# Tuning a minibinder against an Anaerostipes hadrus protein

The target is a TIGR00266 family protein from Anaerostipes hadrus, or possibly one domain of it, and the starting design is a 63-residue minibinder.

Target sequence: MEYELIGTIVPAVKCILKPGEAMYTQSGGMMMYTGDINYSTGLRGGVVKSVARQLLARESAFMTTYYAEKHMGIVIFSTTIPGTIQCLKLEKGSSMICQKTAFLCAEEQIMADVVFTKRLRAGLLSGEGFVLQKIYGEGRVFLEIAGNSIIHDLKEGEVLYCNSGNVVAFQDSVDFDITLVKRMSTLLFGGEGNFLVKLTGPGKVILQTQNQMQKVKIYENQ

Starting design: MKIRFVVSDSPNSAVFRMLLRFVLRNLSSSSDDDDDDDDDEIIAVVSPEQLEEIRRALRRRRR

Co-folded model of the target and the binder:
Amino acid sequence: MEYELIGTIVPAVKCILKPGEAMYTQSGGMMMYTGDINYSTGLRGGVVKSVARQLLARESAFMTTYYAEKHMGIVIFSTTIPGTIQCLKLEKGSSMICQKTAFLCAEEQIMADVVFTKRLRAGLLSGEGFVLQKIYGEGRVFLEIAGNSIIHDLKEGEVLYCNSGNVVAFQDSVDFDITLVKRMSTLLFGGEGNFLVKLTGPGKVILQTQNQMQKVKIYENQ
Amino acid sequence: MKIRFVVSDSPNSAVFRMLLRFVLRNLSSSSDDDDDDDDDEIIAVVSPEQLEEIRRALRRRRR
């Protein structure tokens, strides 16, 4: 699949689809399409049971796949926040962990399964919380980065500490630990939903310079 | 704090290692001073084998 990044601040990815090629996005990512582009919407992922899927993600995450059949077409996916786009090319047998909010679009053979969620109980701030997806398969995935991306190659035993909202992705070889002491998180970061993450190498870590952890609000009536 | 496990054939090793460290850490400091602001929920995907390993770790600490 051929692609082009459009712009440097608040960019988009232009995907040129030949017959038989496809790209998918979770929601709100498609800006436009032209040419021989068709689409289908459905649930993606390896979640075995519908009950398990409801526990991992309160709202069912429909994904839309855009594909070309007989002739080429173009689909453009845009960032929804001020920032940039990071392209990752995954090889067979490799995987990464990525925050769900950073997932923009991917080639059809890439899988994105939720594997970890830490969230507040329902109330005024009922969002998905801190949600991690396992990204695996062979192909390209495009991550939407808040601000600029920072890539660290951690050596074995090398440690970094960061705000949970600034974590984008890391390789499976990287150990992560989270703080459970809410008072410490409030002291360090001031906002609800943010906490300290400890990442220990070896492996690659992708961070973002801006914090976009909460994007969903619940409106209570009565 | 509430922790729920979802059993799958597509687990992630980093999540499993984090869970195991979490279980062992909380068993060591069971009288944790974390106030009851533990309205947070953790949900994690594990394999059947990983879940059993976590259960064994919990049983060993209870003596």
């Amino acid at each position: 699949m051929e692609y082009e990044l459009i712009g440097t601040i608040v960019p988009a990815v232009k995907c040129i689809l030949k017959p038989g090629e496809a790209m998918y996005t979770q929601s709100g990512g498609m800006m436009m399409y032209t040419g021989d582009i068709n689409y289908s919407t459905g649930l993606r992922g390896g979640v075995v049971k519908s009950v398990a899927r409801q526990l991992l993600a309160r709202e069912s995450a429909f994904m839309t796949t855009y594909y070309a059949e007989k002739h080429m077409g173009i689909v453009i996916f845009s960032t929804t926040i001020p920032g940039t786009i990071q392209c990752l090319k995954l090889e067979k047998g490799s995987s990464m962990i990525c925050q769900k909010t950073a997932f923009l679009c991917a080639e059809e053979q890439i899988m994105a399964d939720v594997v970890f969620t830490k969230r507040l109980r329902a109330g005024l701030l009922s969002g998905e919380g801190f949600v991690l997806q396992k990204i695996y398969g062979e192909g390209r995935v495009f991550l939407e980065i808040a601000g600029n991306s920072i890539i660290h190659d951690l050596k074995e035993g090398e440690v970094l500490y960061c705000n949970s909202g600034n974590v984008v992705a890391f390789q499976d070889s990287v150990d992560f630990d989270i703080t459970l002491v809410k008072r410490m998180s409030t002291l360090l970061f001031g906002g609800e939903g943010n906490f300290l993450v400890k990442l220990t190498g070896p492996g690659k870590v992708i961070l973002q310079t801006q914090n976009q952890m909460q994007k969903v609000k619940i409106y209570e009536n009565q | 704090m509430k922790i729920r496990f979802v059993v799958s054939d597509s687990p992630n090793s980093a999540v499993f290692r984090m869970l195991l460290r979490f279980v062992l850490r909380n068993l060591s400091s069971s009288s944790d001073d974390d106030d009851d602001d533990d309205d947070d929920e953790i949900i994690a995907v594990v394999s059947p084998e990983q879940l059993e390993e976590i259960r064994r770790a919990l049983r060993r600490r209870r003596r």

The binder's second strand pairs with a target strand, with binder V45, I43 and E41 hydrogen-bonding backbone to backbone with target V115, T117 and R119. The binder's first helix rests V15 and M18 on target F116 and F176, while its R17, R21 and R25 reach target D175 and D177.

Every structure and binding outcome here comes from a prediction model, not from measurement. Each step applies mutations to the running best, initially the starting design. Mutations always refer to the binder.

## Step 1: S13N, V15I, M18F

Judged against the running best, this variant's predicted hold on the target is looser. Binder F18 keeps methionine's contacts and extends to target D177 and I178, but binder I15 and A14 both lose target F176. Binder position 13 only grazes target D172, before and after. The looser fit around that target ring may outweigh the added reach.

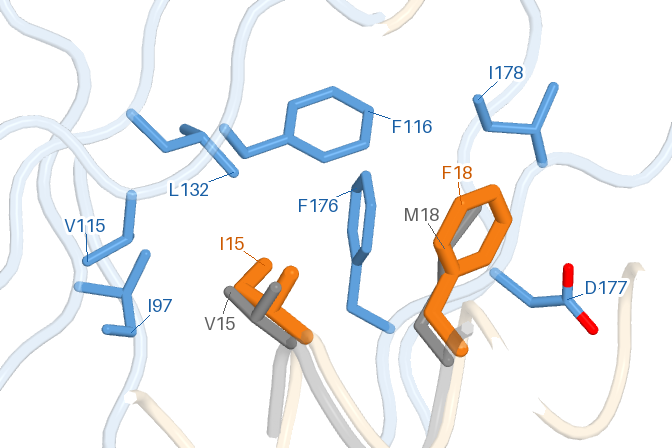
M18F and V15I near target F116, F176 and I178, with old side chains in gray, new ones in orange and target residues in blue. In every panel, a dashed line is a polar contact in that particular model; the text goes by what most predictions agree on, which may be fewer bonds.

## Step 2: D9E, R17A, R25N

Versus the running best, this variant is predicted to be a far weaker binder, with no reliable placement on the target. Binder D9 had no lasting contact, whereas R17 and R25 formed salt bridges with target D175 and D177. Alanine and asparagine carry no charge, so losing those pairings is the likeliest cause.

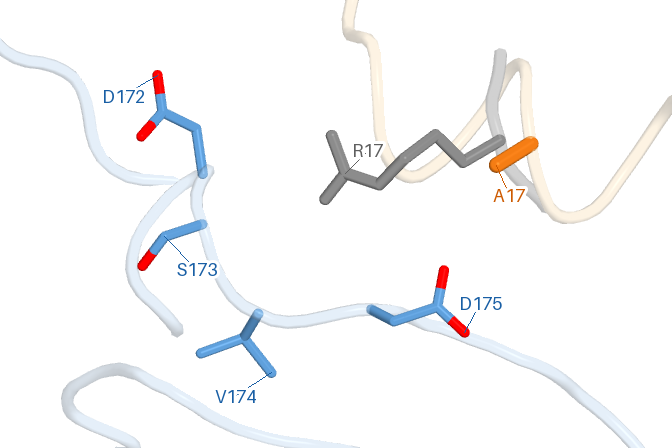
R17A beside target D172, S173, V174 and D175.

## Step 3: R4L, V6I, I42Y

With these mutations, the binder's computed affinity falls sharply. Binder L4 only brushes target L55, which arginine lay against, and I6 trades target L56 for L55. Binder Y42 meets target F116 and K118 just as isoleucine did. These modest shifts do not explain so large a drop.

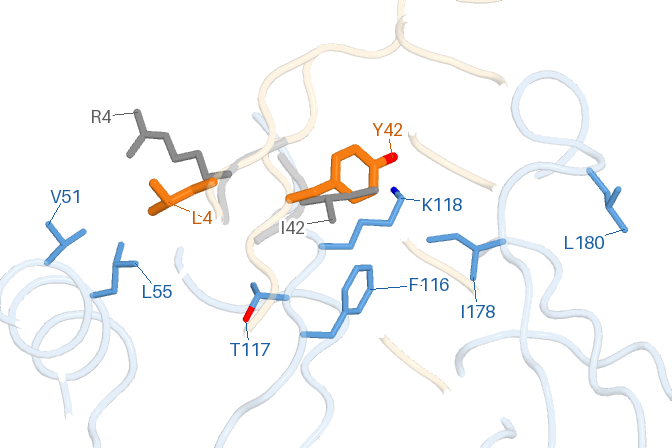
I42Y and R4L with target L55, F116 and K118.

## Step 4: A14E, D38N, E41D

Next to the running best, this variant is predicted to bind much worse, and its position becomes uncertain. Binder A14 sat against target F176, near D172, probably a poor spot for a larger, acidic side chain. Shortening binder E41 may also strain its salt bridge with target R119. Binder D38 had no persistent partner.

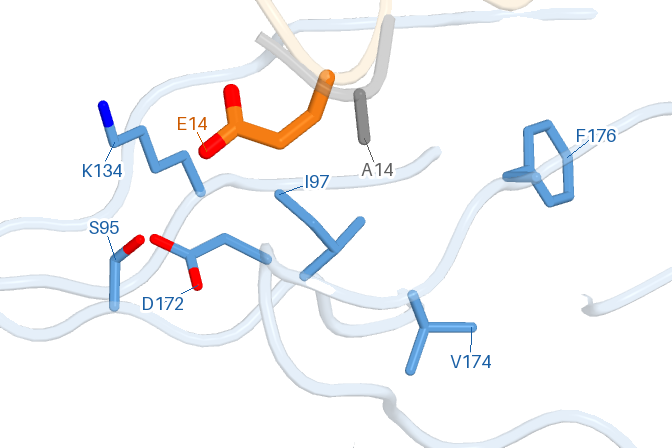
A14E near target D172, V174 and F176.

## Step 5: R17Y, R25L, D37I

Here the takeaway is that predicted binding deteriorates badly, leaving no trustworthy arrangement of the complex. Binder D37 only skimmed target K182, but R17 and R25 again give up their charges. Larger replacements fare no better than those in step 2, suggesting that bulk cannot substitute for pairing with target D175 and D177.

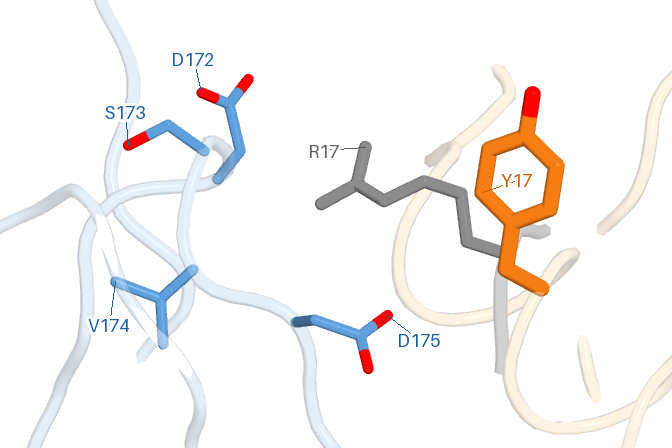
R17Y alongside target D172 and D175.

## Step 6: S10H, V15I, L51K

Compared with the running best, this variant's modelled hold is looser. Binder H10, like serine, only grazes the surface around target Y136, and position 51 stays clear of the interface. Binder I15 keeps valine's contacts, yet binder N12 loses target V115 and A14 loses target F176. The extra methyl group may nudge these neighbours, though it is not tested alone.

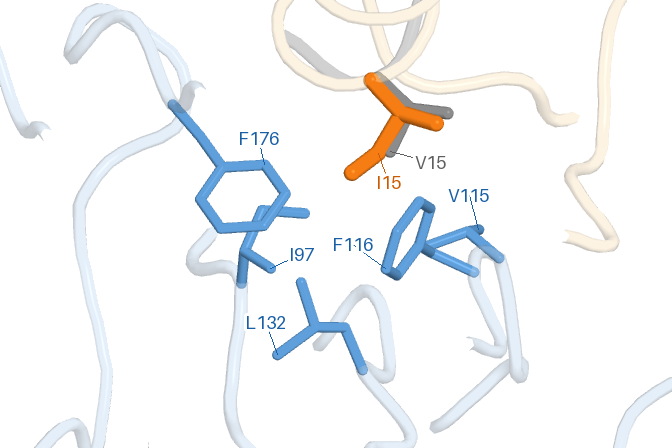
V15I among target V115, F116 and F176.

## Step 7: S10H, N12S, M18F

Versus the running best, this variant is predicted to be the stronger binder, and all three mutations are carried forward. Binder H10 now rests on target Y136, and F18 spreads from target F116 and F176 to D177 and I178, a largely hydrophobic patch suited to an aromatic ring.

The smaller binder S12 gives up target I97 but keeps V115 and the hydrogen bond to D172. The backbones of binder S13 and A14 now also bond to target D172, suggesting that the helix tip seats more closely. S10H and M18F each appeared in a losing variant, so context seems to matter, and no single mutation can take the credit.

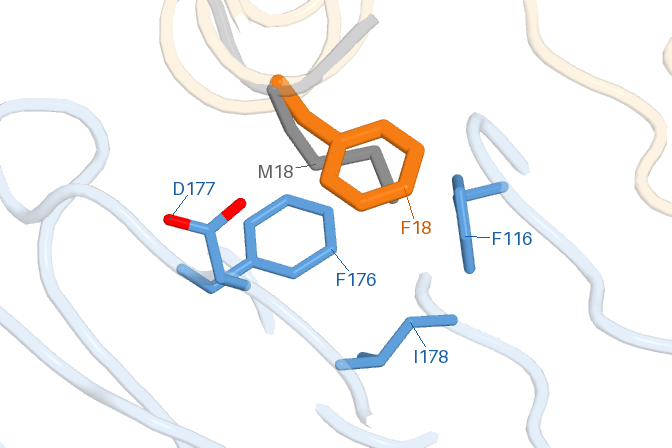
M18F against target F116, F176, D177 and I178.

## Step 8: V7S, S13H, I43T

These mutations lower the binder's expected affinity. Binder T43 preserves the strand pairing but loses isoleucine's packing against target T117 and R119, and neighbouring E41 loses its salt bridge to target R119. A smaller, polar side chain may support this strand less well. Binder H13 adds packing against target D172, while position 7 remains uninvolved.

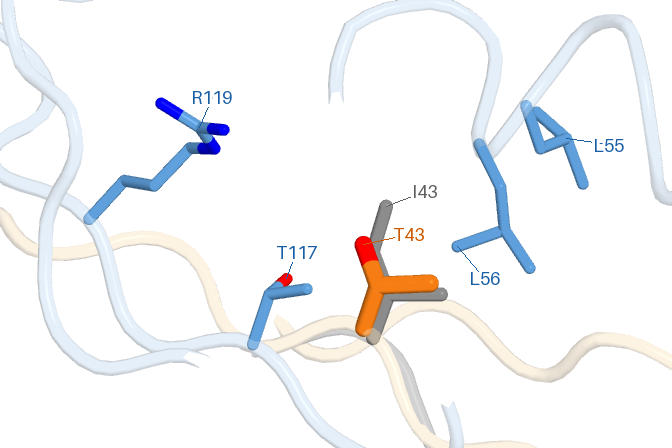
I43T with target L56, T117 and R119.

## Step 9: H10S, V15I, D40E

Next to the running best, this variant is predicted to bind about equally well, so it is not adopted. Binder S10 hydrogen-bonds to target D113 and Y136, suggesting that histidine is not essential. Binder E40 keeps the salt bridge to target K118 but sheds aspartate's other contacts. I15 matches valine's contacts, although binder A14 again loses target F176.

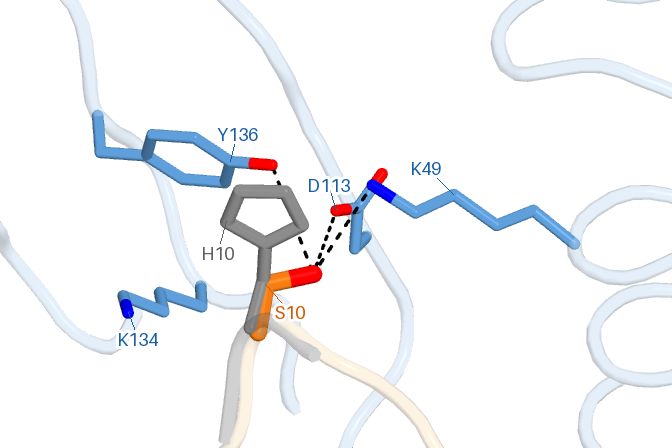
H10S near target D113, K134 and Y136.

## Step 10: L19M, D38A, D40E

The takeaway for this trio is that predicted binding improves, and it becomes the running best. Binder M19 reaches target F116, which leucine did not, plausibly because methionine is longer and more flexible. Binder A38 gives up a salt bridge to target K118, while E40 keeps one and drops aspartate's other contacts.

The backbones of binder A38 and D39 now hydrogen-bond to target R121, and binder E41 gains a salt bridge with target R58. D40E also appeared in the neutral step 9, hinting that its companions matter, but their contributions cannot be separated.

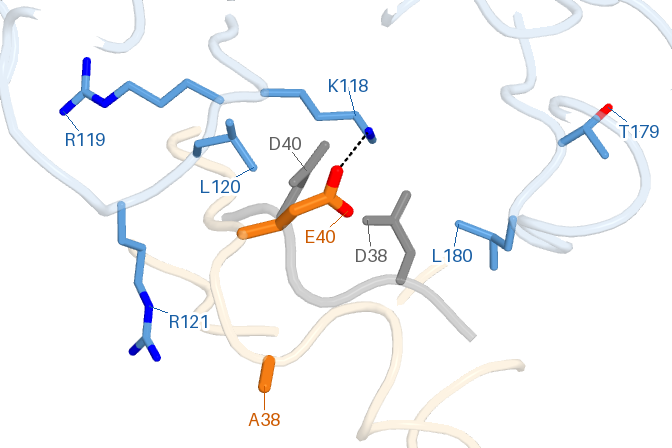
D40E and D38A beside target K118, R119, L120 and R121.

## Step 11: F18I, R25F, E40W

Judged against the running best, this variant's computed grip is looser. Binder I18 loses target F116 and D177, and F25 finds nothing to replace the salt bridge to target D177. Binder W40 lies across target K118, R119 and L120 but cannot pair charges with the lysine. Its added surface apparently fails to offset these losses.

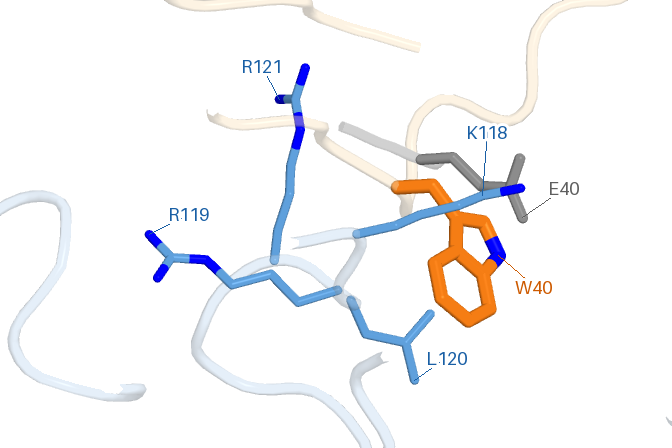
E40W with target K118, R119 and L120.

## Step 12: V6L, S13Q, A44I

Versus the running best, this variant is predicted to be the weaker binder. Binder L6 shifts from target A52 to L55 and L56, I44 presses on target F116, which alanine only brushed, and Q13 keeps its backbone bond to target D172. However, the bonds from binder A38 to target R121 and from binder E41 to target R58 disappear. The added bulk may displace the paired strand.

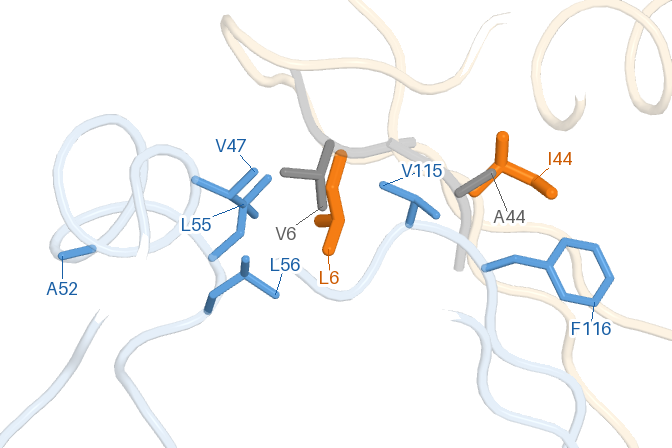
V6L and A44I near target A52, L55, L56 and F116.

## Step 13: V15I, N26M, I43V

With these mutations, predicted affinity holds roughly steady, and the running best stays. Binder V43 retains both the packing on target L55 and the pairing with target T117. Unlike threonine in step 8, valine is wholly nonpolar, which may explain the tolerance. Binder I15 loses target V115, and M26 loses asparagine's faint touch on target L180.

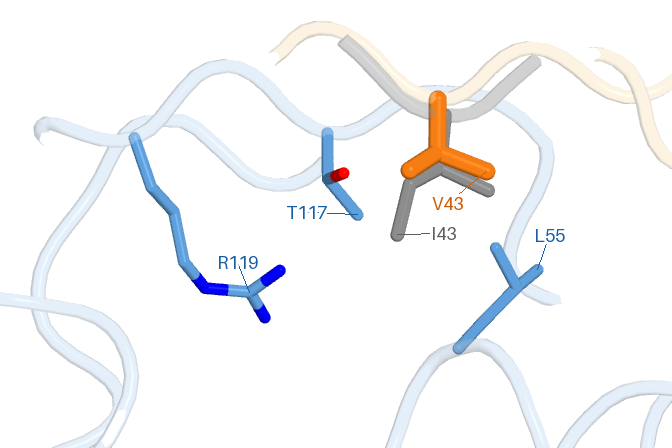
I43V with target L55, T117 and R119.

## Step 14: R17L, A38S, E40K

Next to the running best, this variant is expected to bind worse. Binder L17 cannot reproduce arginine's salt bridge to target D175 or its hydrogen bonds to the backbone of target D172, S173 and V174. Binder K40 turns an attraction into probable repulsion near target K118 and K182, and S38 loses the bond to target R121. Any of these could contribute.

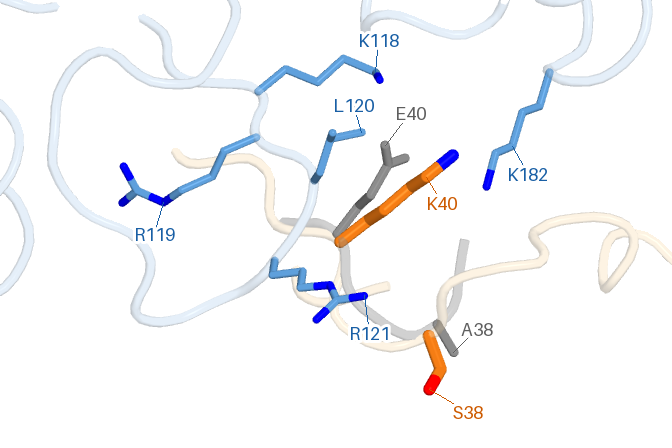
E40K and A38S near target K118, R121 and K182.

## Step 15: S12E, R17M, D39E

The takeaway here is that modelled binding deteriorates. Binder E12 reaches target S95 and I97 but puts a negative charge beside target D172, which loses its hydrogen bonds to binder positions 12, 13 and 14. Binder M17 merely grazes target D175, while E39 keeps the backbone pairing with target R121. The trouble probably lies at the helix tip.

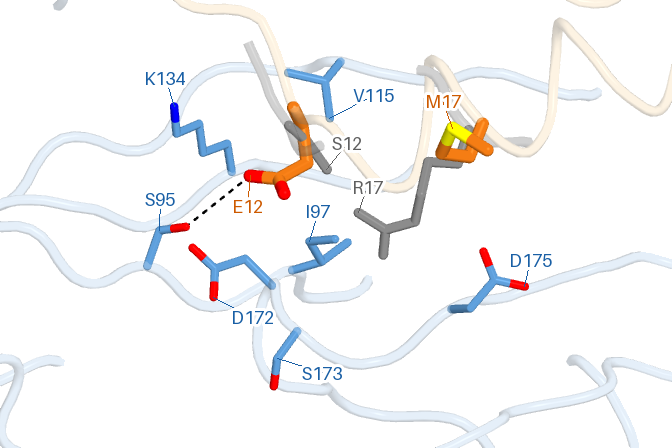
S12E and R17M around target S95, I97, D172 and D175.

## Step 16: R25Y, A44Y, V45Q

Compared with the running best, this variant's predicted hold is far looser, and it cannot be placed reliably. R25Y removes the charge facing target D177. A44Y puts a large ring close to target F116, and V45Q makes a side chain that lay on target V115 polar. Together, they may disrupt both the helix contact and the strand pairing.

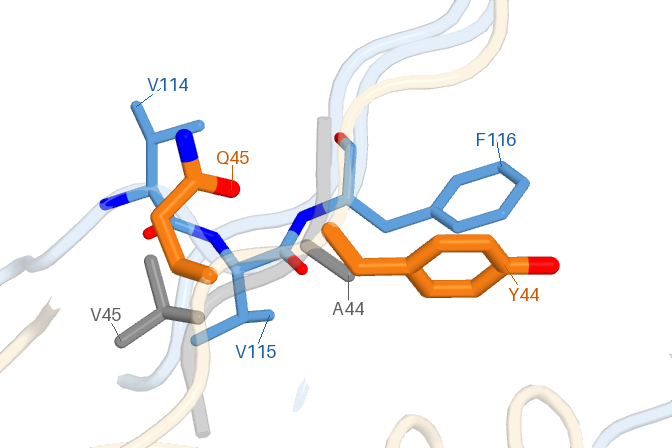
V45Q and A44Y beside target V114, V115 and F116.

## Step 17: S12R, R17M, E41K

Versus the running best, this variant is predicted to be a much weaker binder, with no dependable binding geometry. Binder E41 bridged target R58 and R119, where lysine would probably be repelled. R17M again removes the charge facing target D175, and S12R may crowd the helix tip. The drop is steeper than in step 15, which shared R17M, pointing toward the other mutations.

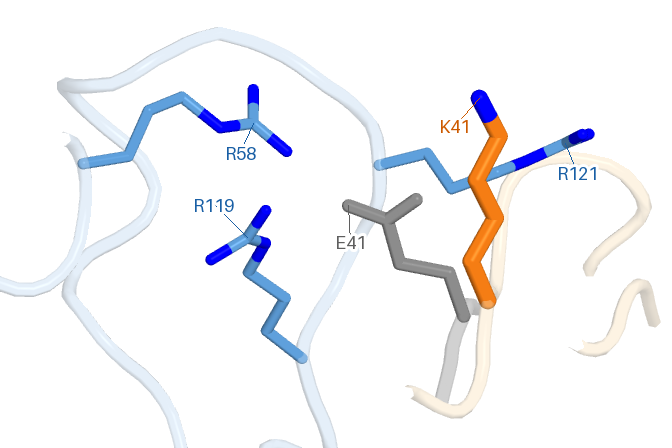
E41K, with the variant laid onto the earlier design's pose, near target R58, R119 and R121.

## The overall best design

The best design comes from step 10 and carries S10H, N12S, M18F, L19M, D38A and D40E. It is predicted to bind far better than the starting design, with a confidently modelled interface.

Final design: MKIRFVVSDHPSSAVFRFMLRFVLRNLSSSSDDDDDDADEEIIAVVSPEQLEEIRRALRRRRR

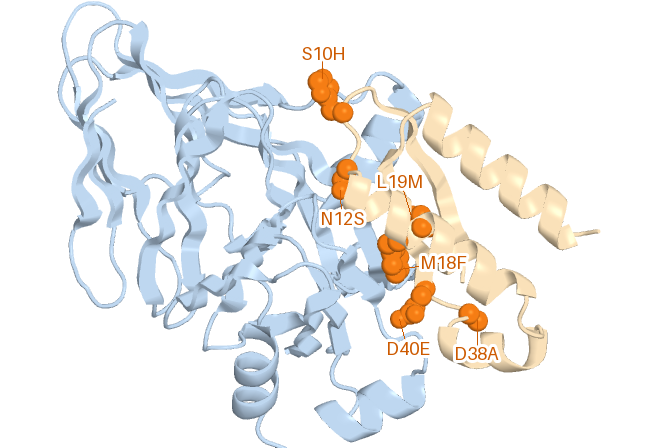
The final complex, with the target in pale blue, the binder in pale orange and side chains that differ from the start as orange spheres.

## What this target wants

Because mutations came in groups, these preferences are inferences. The predictions favor a hydrophobic helix face over target F116 and F176, with binder V15, F18 and M19 beside a small A14. Isoleucine at binder position 15 is sometimes tolerated but appears in no improved design. At the helix tip, a small polar residue such as binder S12 suits target D172.

They also favor complementary charges: binder R17, R21 and R25 facing target D175 and D177, an acid at binder position 40 for target K118, and binder E41 for target R58 and R119. Along the paired strand, binder I42, I43 or V43, and V45 supply branched nonpolar side chains, with A44 staying small.

The predictions argue against replacing binder R17 or R25 with neutral residues, charging positions 12 or 14, putting lysine at 40 or 41, and adding bulk at 44 or polarity at 43 and 45.